# Mutating a minibinder against an ArpU family regulator

The target was an ArpU family transcriptional regulator from Floricoccus.

Target sequence: MIKLNEKEIAKSAKKLLKTYHDKKRRYIQMKPSPINSKLVTSAPRVKGKTNNELWESWIDYGVEIEEIERAVESIKIFEPIFYDMLKLRYIETKDDKGRCFYENEIGYSSSHYDRQMRKALIMFAESYHKGQIIKETMN

Starting binder sequence: SKIIEELIKEYKGLRREFKKVIDILDSSDDEDEVEEYVEELLDIKRKIYKVKKEIKFEEIEEEEEEQ

Backbone model:
């Protein structure tokens, strides 16, 4: 039971972490414009969507990337190597560089890297939203 | 429970403030003012996330106590 849950927790954490760069790009690029501003003299009408929905979806990207960054940063004082592994793999590197790159940068063998990364992902899951991923996975 | 009811009340108040800030943003003619209210939107959204997490935590605690 516990080993299966650990694999699923790590998989869910990995899935979330892989969304970081897309969310960050969207937050940077998709800021809404004020719709009722005097600066917009011929503003088009937004059909089928409320302006509240546009602002909220954009703000959600901002908070979501912040929560990921906070959870990764929180690991640093407890497990600096887990922090380095997560930060390098998911925050600093935009494209997947392949396993050898990350293993060499950290200085681990492939099997040791895999074991330590699973632990790092579980610690991230413990930090993210007060362990929300873990609670949803455990039933 | 009384704890969950108070958290829901706080959540609803935060939702109202969030909408008020959006109305201000949409009527602003000043880019610096827009940036200030975007920070306010972020602040309110962080509080909303916190309250939602607290509600979920309290719901789980109540379910565990019922067993």
């Amino acid at each position: 039971m516990i080993k299966l849950n650990e694999k699923e927790i790590a998989k869910s954490a990995k899935k979330l972490l892989k969304t970081y760069h897309d969310k960050k790009r969207r937050y940077i690029q998709m800021k809404p414009s004020p719709i009722n501003s005097k600066l917009v003299t011929s503003a088009p009408r937004v059909k089928g969507k409320t302006n509240n929905e546009l602002w909220e979806s954009w703000i959600d990207y901002g908070v979501e990337i912040e929560e990921i960054e906070r959870a990764v940063e929180s690991i640093k004082i407890f497990e600096p190597i887990f922090y380095d592994m997560l930060k390098l793999r998911y925050i600093e590197t935009k494209d997947d560089k392949g396993r050898c790159f990350y293993e060499n940068e950290i200085g681990y063998s492939s099997s040791h890297y895999d074991r330590q990364m699973r632990k790092a992902l579980i610690m991230f899951a413990e930090s993210y939203h007060k362990g929300q991923i873990i609670k949803e996975t455990m039933n | 429970s009384k704890i969950i009811e108070e958290l829901i009340k706080e959540y609803k108040g935060l939702r109202r403030e969030f909408k008020k800030v959006i109305d201000i943003l949409d009527s602003s003619d000043d880019e610096d003012e827009v940036e200030e209210y975007v920070e306010e939107l972020l602040d309110i959204k962080r509080k909303i996330y916190k309250v939602k997490k607290e509600i979920k935590f309290e719901e789980i605690e109540e379910e565990e106590e019922e067993q």

All structures and outcomes here were predicted computationally, and none was measured.

## 1. p.Lys19Ser + p.Asp26Tyr

On the binder's first helix, Lys19 only grazed target Asn52. Binder Asp26 hydrogen-bonded to target Asn51, Trp55 and the backbone of the Ile35–Ser37 loop.

The pair was predicted to impair binding, so the starting design remained the parent. Ser19 had no lasting contact, Tyr26 merely rested against target Asn51, and binder Asp29 lost its hydrogen bonds to the loop. A ring may have been too bulky for this polar site.

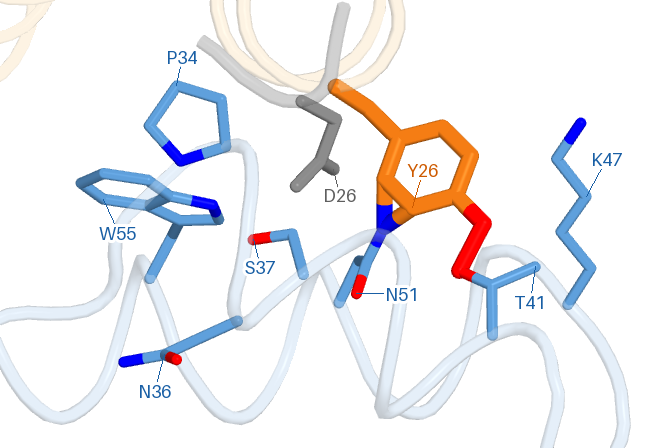
Binder p.Asp26Tyr, with the old side chain gray, the new one orange, and target residues including Asn36, Asn51 and Trp55 blue. The close-ups each come from a single predicted structure, whose polar contacts are dashed; the discussion ignores those that don't recur across predictions.

## 2. p.Asp26Arg + p.Ser28Met

Binder Asp26, which linked the target loop to Asn51 and Trp55, changed along with Ser28, a binder loop residue whose backbone bonded to target Ser37.

Predicted affinity decreased. Arg26 hydrogen-bonded to target Ile35, Asn51 and Asn52 but not Trp55, Met28 only brushed the target loop, and binder Asp29 again lost its hydrogen bonds. The longer side chains probably disturbed the fit between the loops.

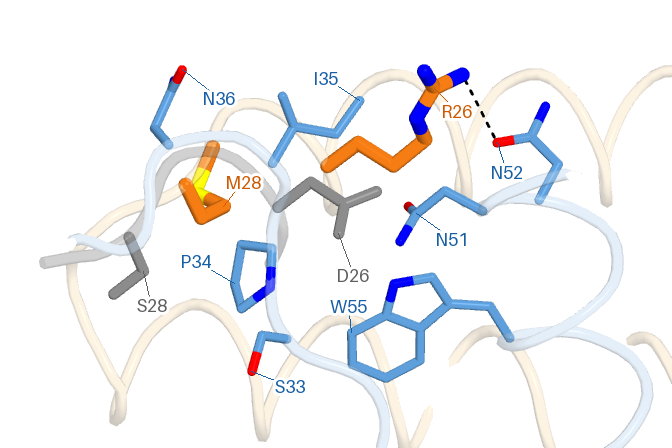
Binder p.Asp26Arg + p.Ser28Met with target Ile35, Asn36, Asn51 and Asn52.

## 3. p.Leu25Val + p.Asp30Glu + p.Lys53Glu

Binder Leu25 lay against target Trp55, Asp30 in the binder loop had no steady partner, and Lys53 on the second helix leaned on target His129.

This combination was computed to be favorable and became the parent. Val25 kept the Trp55 contact, Glu30 stayed free, and Glu53 added a hydrogen bond to His129. Binder Asp23 also bonded to target Asn52, while some backbone bonds to the target loop disappeared. A carboxylate plausibly suited target His129 and Lys130, although no mutation was tested alone.

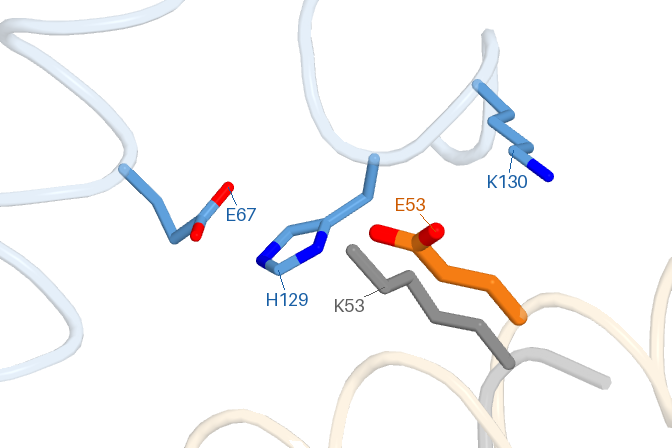
Binder p.Lys53Glu with target Glu67, His129 and Lys130.

## 4. p.Asp23Glu + p.Leu41Tyr

In the parent, Asp23 hydrogen-bonded to target Asn52 and Leu41 packed against target Ile59.

The variant was predicted to destabilize the complex severely. It could not be placed reliably on the target, so no contacts explained the result. Crowding by the larger tyrosine was one possibility.

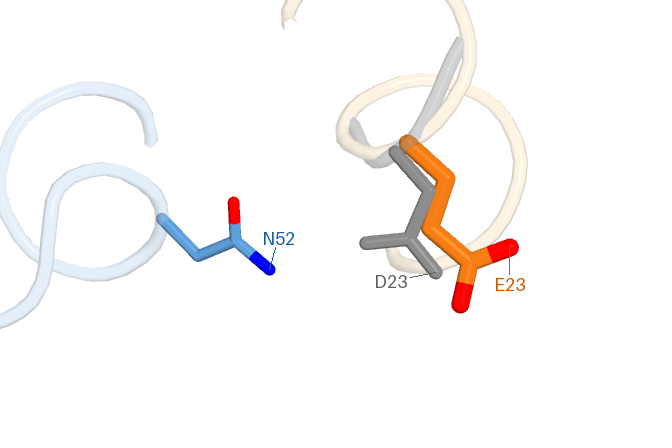
Binder p.Asp23Glu, superimposed on the parent's pose, with target Asn52.

## 5. p.Ser28Phe + p.Arg46Tyr

Binder Ser28 now just skimmed target Pro34, while Arg46 lay against target Val63 and formed a salt bridge with Glu66.

Predicted affinity decreased sharply. Both rings made only glancing contacts, and the salt bridge vanished, as did hydrogen bonds to target Asn52 and His129. Binder Glu31 did reach target Ser33 and Pro34. Removing a cation from beside the acidic target helix likely contributed, though Phe28 may also have mattered.

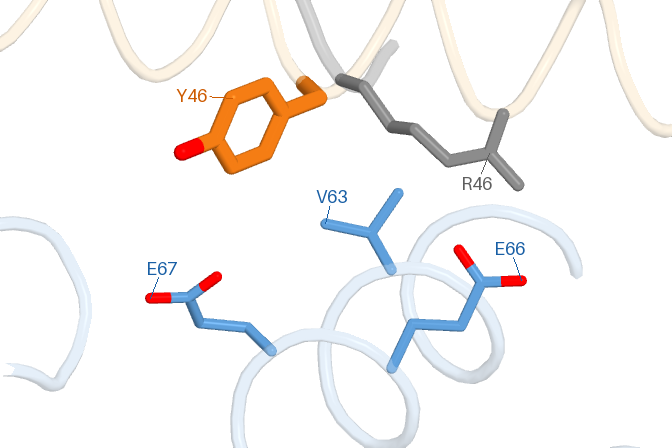
Binder p.Arg46Tyr with target Val63, Glu66 and Glu67.

## 6. p.Leu42Gln + p.Phe57Gln

On the binder's second helix, Leu42 contacted target Ile59 and Phe57 lightly touched target Lys135.

The glutamines were computed to be unfavorable. Gln42 nevertheless hydrogen-bonded to target Tyr27 and met Ile59 and Val63, while Gln57 remained peripheral. The new bond perhaps failed to repay the cost of stripping water from an amide on a hydrophobic patch.

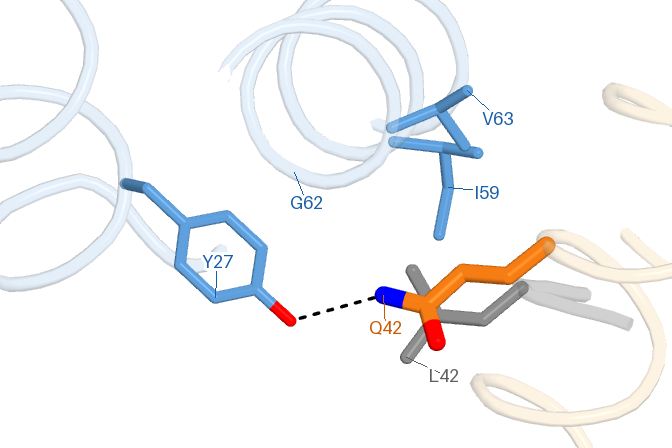
Binder p.Leu42Gln with target Tyr27, Ile59, Gly62 and Val63.

## 7. p.Ser27Thr + p.Arg46Lys

The backbone of binder Ser27 bonded to target Asn36, and Arg46 engaged target Val63 and Glu66.

Predicted affinity was essentially unchanged, and the parent was kept. Thr27 only grazed Asn36, but Lys46 preserved both the packing and the salt bridge. This suggested that positive charge mattered more here than arginine's particular shape.

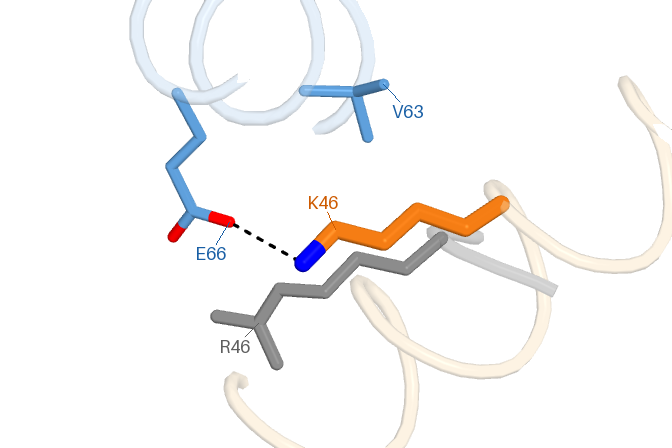
Binder p.Arg46Lys with target Val63 and Glu66.

## 8. p.Asp23Thr + p.Tyr49Arg

Binder Asp23 bonded to target Asn52. Tyr49, on the second helix, sat against target Val63, Glu64 and His129, hydrogen-bonding to Glu64.

Together the mutations were predicted to improve binding, and both were carried forward. Thr23 had no persistent contact, whereas Arg49 stayed against Val63 and formed salt bridges with target Glu64 and Glu67. Better charge complementarity was the likely reason, though a contribution from Thr23 could not be excluded.

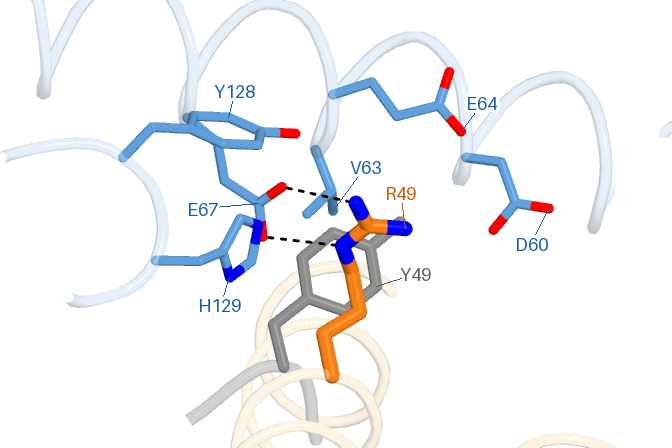
Binder p.Tyr49Arg with target Val63, Glu64, Glu67 and His129.

## 9. p.Asp26Asn + p.Leu42Phe + p.Phe57Trp

Binder Asp26 bonded to target Ile35, Asn51 and Trp55. Leu42 covered target Ile59 and Gly62, and Phe57 skimmed target Lys135.

The set was computed to be neutral and was not retained. Asn26 added a backbone bond to target Asn36, Phe42 spread onto target Tyr27, Trp58 and Val63, and Trp57 lay against target Lys130 and Lys135. Position 42 apparently tolerated a larger hydrophobe, but the contacts did not explain why the broader interface brought no gain.

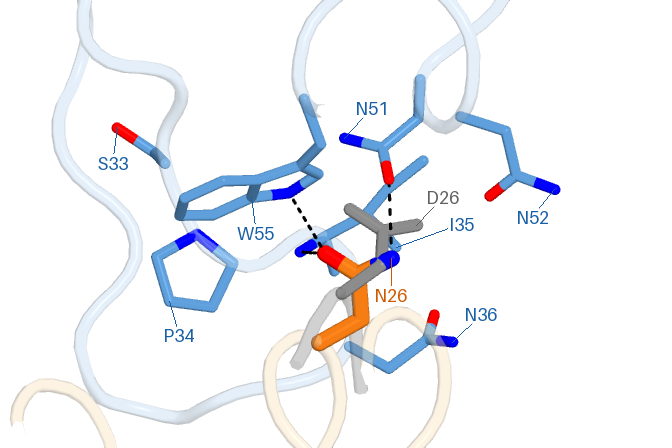
Binder p.Asp26Asn with target Ile35, Asn36, Asn51 and Trp55.

## 10. p.Ser27Asn + p.Phe57Trp + p.Glu63Ala

Binder Ser27 and Phe57 made faint contact with target Asn36 and Lys135, respectively. Binder Glu63 had no regular partner.

Predicted binding stayed about level, leaving the parent in place. Trp57 settled against Lys135, Asn27 brushed target Ile35, and Ala63 remained unengaged. These positions seemed to contribute little at the rim of the interface.

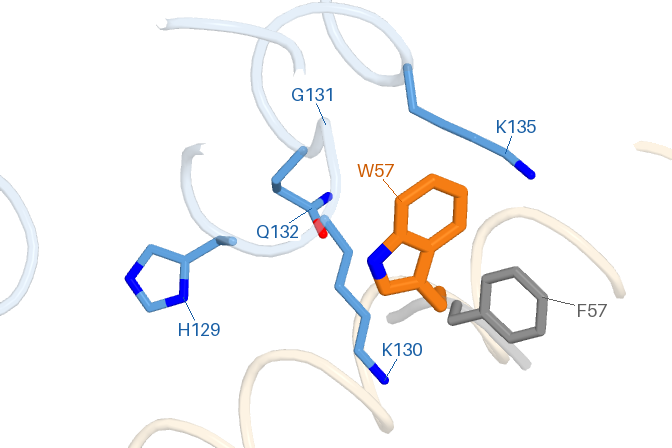
Binder p.Phe57Trp with target Lys130, Gln132 and Lys135.

## 11. p.Val25His + p.Arg46Met

Binder Val25 rested on target Trp55. Arg46 touched target Val63 and paired with Glu66, although it also lay near the like-charged target Arg70.

This variant was computed to be strongly unfavorable, and no dependable bound arrangement emerged. Methionine could not form the salt bridge, and histidine put a polar ring at an aliphatic position. Either could have been responsible, but there were no contacts to check.

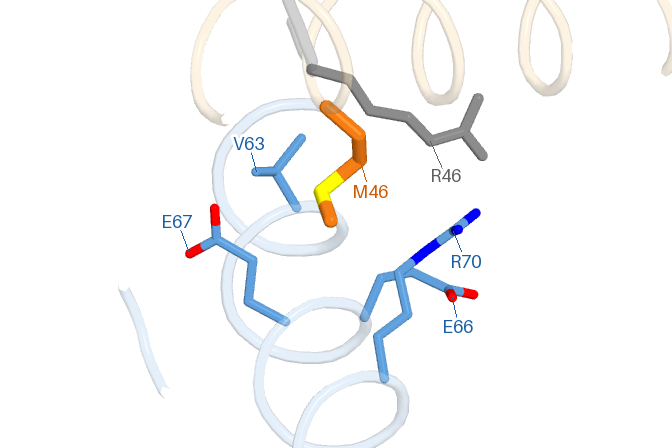
Binder p.Arg46Met with target Val63, Glu66, Glu67 and Arg70.

## 12. p.Asp26Asn + p.Lys56Phe

Binder Asp26 held target Ile35, Asn51 and Trp55. Far along the second helix, Lys56 contacted target Gln132 and formed a salt bridge with Glu136.

The pair was predicted to stabilize the complex and became the parent. Phe56 gave up the salt bridge and lay across target Gln132, Lys135 and Glu136. Asn26 bonded along the target's Ile35–Ser37 backbone, and binder Ser28 and Asp29 bonded to Ser37. Since Asn26 had also appeared in neutral variant 9, ring packing against those side chains' methylene groups was an attractive but unproven explanation.

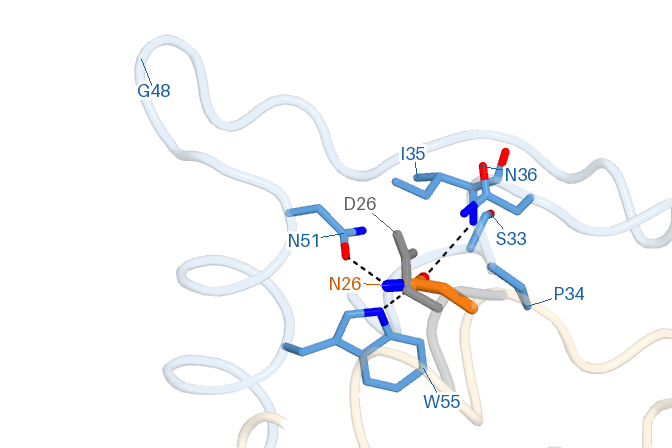
Binder p.Asp26Asn with target Pro34, Ile35, Asn36, Asn51 and Trp55.

## 13. p.Ser27Lys + p.Glu35Trp + p.Leu42Ser

Binder Ser27 grazed target Asn36, Glu35 formed a salt bridge with target Lys31, and Leu42 covered target Ile59 and Gly62.

These mutations were predicted to impair binding. Trp35 packed against target Lys31, Pro34 and Trp58, but Lys27 found no partner and Ser42 scarcely reached Ile59. Binder Asn26 also lost bonds to target Ile35 and Asn36. The new packing presumably could not offset the lost ion pair, hydrophobic cover and loop contacts.

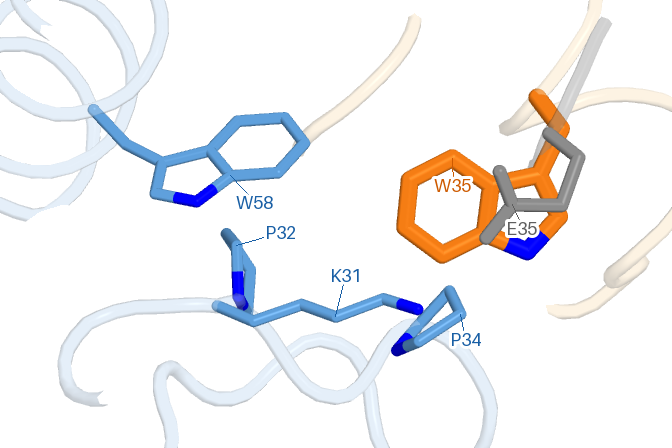
Binder p.Glu35Trp with target Lys31, Pro32, Pro34 and Trp58.

## 14. p.Val25Ile + p.Asn26Asp

Binder Val25 touched target Trp55, and Asn26 bonded to the target loop, Asn51 and Trp55.

No appreciable change in affinity was predicted, and the parent stayed. Ile25 still met Trp55, while Asp26 kept the loop and Asn51 bonds but not the one to Trp55. Aspartate and asparagine looked nearly interchangeable, which indirectly pointed to Phe56 in variant 12.

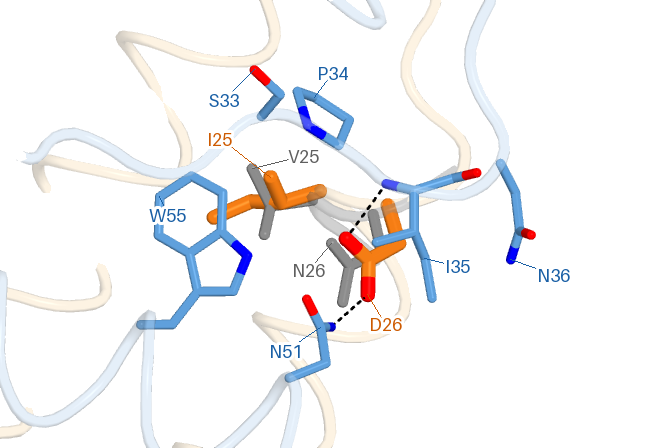
Binder p.Val25Ile + p.Asn26Asp with target Ile35, Asn36, Asn51 and Trp55.

## 15. p.Leu41Met + p.Glu64Asn

Binder Leu41 sat against target Ile59, and Glu64, near the binder's C-terminus, hardly reached target Lys135.

The computed effect was neutral, so neither mutation was kept. Met41 contacted target Trp55 as well as Ile59, and Asn64 had no stable contact. Flexible, nonpolar methionine apparently did leucine's job about equally well.

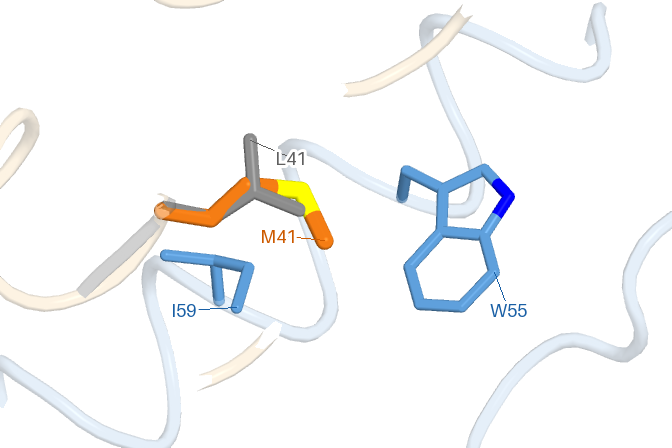
Binder p.Leu41Met with target Trp55 and Ile59.

## 16. p.Arg15His + p.Asn26Ser

On the binder's first helix, Arg15 formed a salt bridge with target Glu56, and Asn26 linked the target loop to Asn51 and Trp55.

Predicted affinity held steady, and the parent was retained. His15 disengaged, Ser26 bonded to target Asn51 and Asn52 instead of the loop, and binder Lys19 paired with Glu56 as binder Lys45 lost that bridge. The new partners may have compensated. The loop bonds thus seemed dispensable here, making bulk the likelier problem with Tyr26 and Arg26.

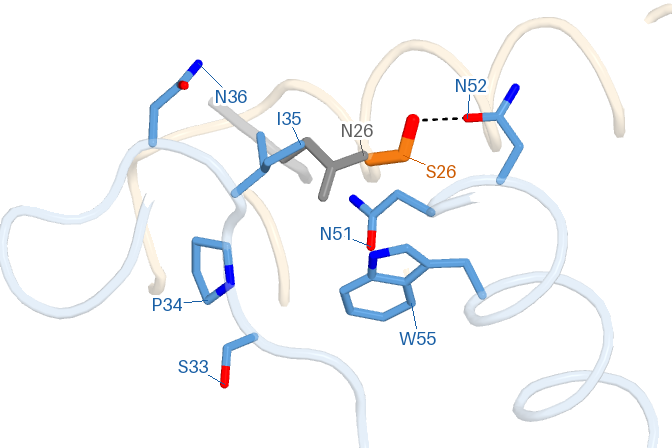
Binder p.Asn26Ser with target Ile35, Asn51, Asn52 and Trp55.

## 17. p.Ser28Asn + p.Val34Tyr + p.Glu53Ser

Binder Ser28 bonded through its backbone to target Ser37, and Val34 skimmed target Lys31, Pro34 and Leu39. Glu53 hydrogen-bonded to target His129 and formed a salt bridge with Lys130.

A large decrease in affinity was predicted. Ser53 exchanged those partners for a hydrogen bond to target Gln132. Tyr34 pressed on Pro34, Asn28 only brushed it, and binder Asn26 lost its loop bonds. Losing the acid probably hurt, but both ends of the interface had changed at once.

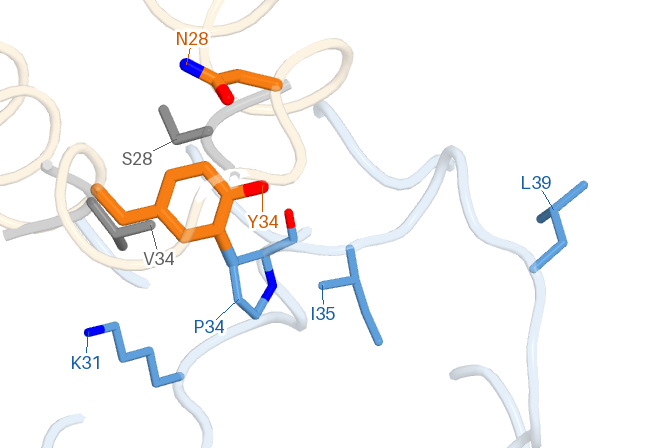
Binder p.Ser28Asn + p.Val34Tyr with target Lys31, Pro34, Ile35 and Leu39.

## 18. p.Val25Phe + p.Leu42Arg

Binder Val25 lay on target Trp55, and Leu42 on target Ile59 and Gly62.

The variant was predicted to destabilize the complex. Phe25 kept the Trp55 contact, and Arg42 hydrogen-bonded to target Tyr27 and the Gly62 backbone while pairing with Glu66. However, neither Arg42 nor binder Phe18 now packed against Ile59, and binder Asn26 lost bonds to the loop. Polar contacts again seemed a poor substitute for hydrophobic cover, though the bulk of Phe25 may have contributed.

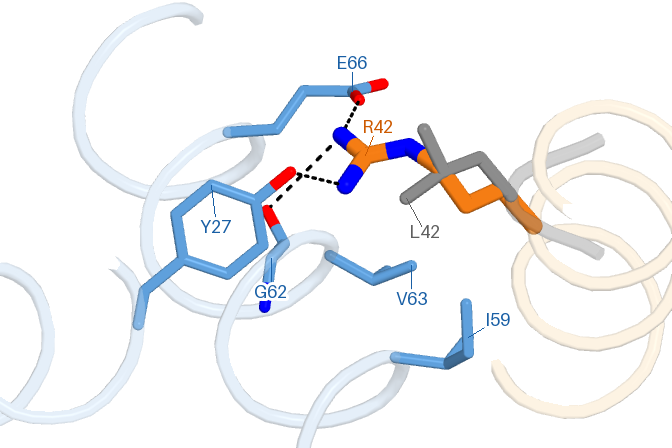
Binder p.Leu42Arg with target Tyr27, Ile59, Gly62 and Glu66.

## The resulting design and what the predictions favored

Variant 12 was the best overall, with predicted binding far better than that of the starting design. It carried p.Asp23Thr + p.Leu25Val + p.Asp26Asn + p.Asp30Glu + p.Tyr49Arg + p.Lys53Glu + p.Lys56Phe.

Final binder sequence: SKIIEELIKEYKGLRREFKKVITIVNSSDEEDEVEEYVEELLDIKRKIRKVKEEIFFEEIEEEEEEQ

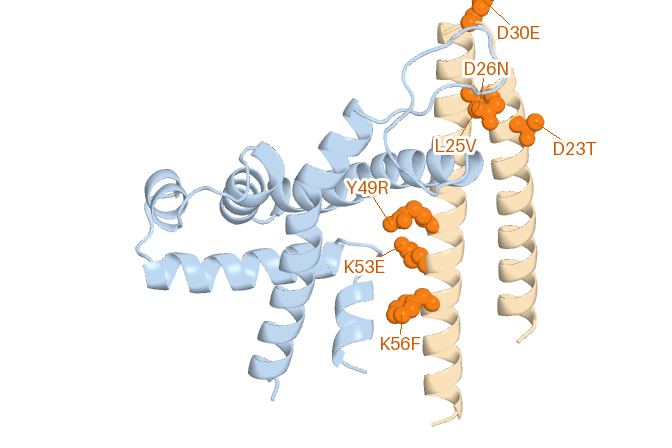
The whole final complex, with the target pale blue, the binder pale orange, and side chains that differ from the start as orange spheres.

The predictions favored a hydrophobic center, with binder Phe18, Ile22, Val25, Val38, Leu41 and Leu42 covering target Trp55, Trp58 and Ile59. Aliphatic residues suited binder position 25, leucine or methionine suited 41, and leucine or phenylalanine suited 42.

Around that center they favored matched charges. Binder Arg15, Lys45, Arg46 (or lysine) and Arg49 faced the target's acidic stripe of Glu56, Asp60, Glu64, Glu66 and Glu67. Binder Glu31 and Glu35 met target Lys31, and Glu53 met target His129 and Lys130. At one end, a compact polar residue at binder position 26 fitted beside target Asn51 and the loop. At the other, binder Phe56 lay across target Gln132, Lys135 and Glu136.

Because mutations always came in groups, the warnings remained inferences. The predictions disfavored binders with bulky residues at 26, rings at 25 or 41, replacements for Ser28, polar residues at 42, an uncharged residue at 46, or serine in place of Glu53, even where the variant gained new contacts.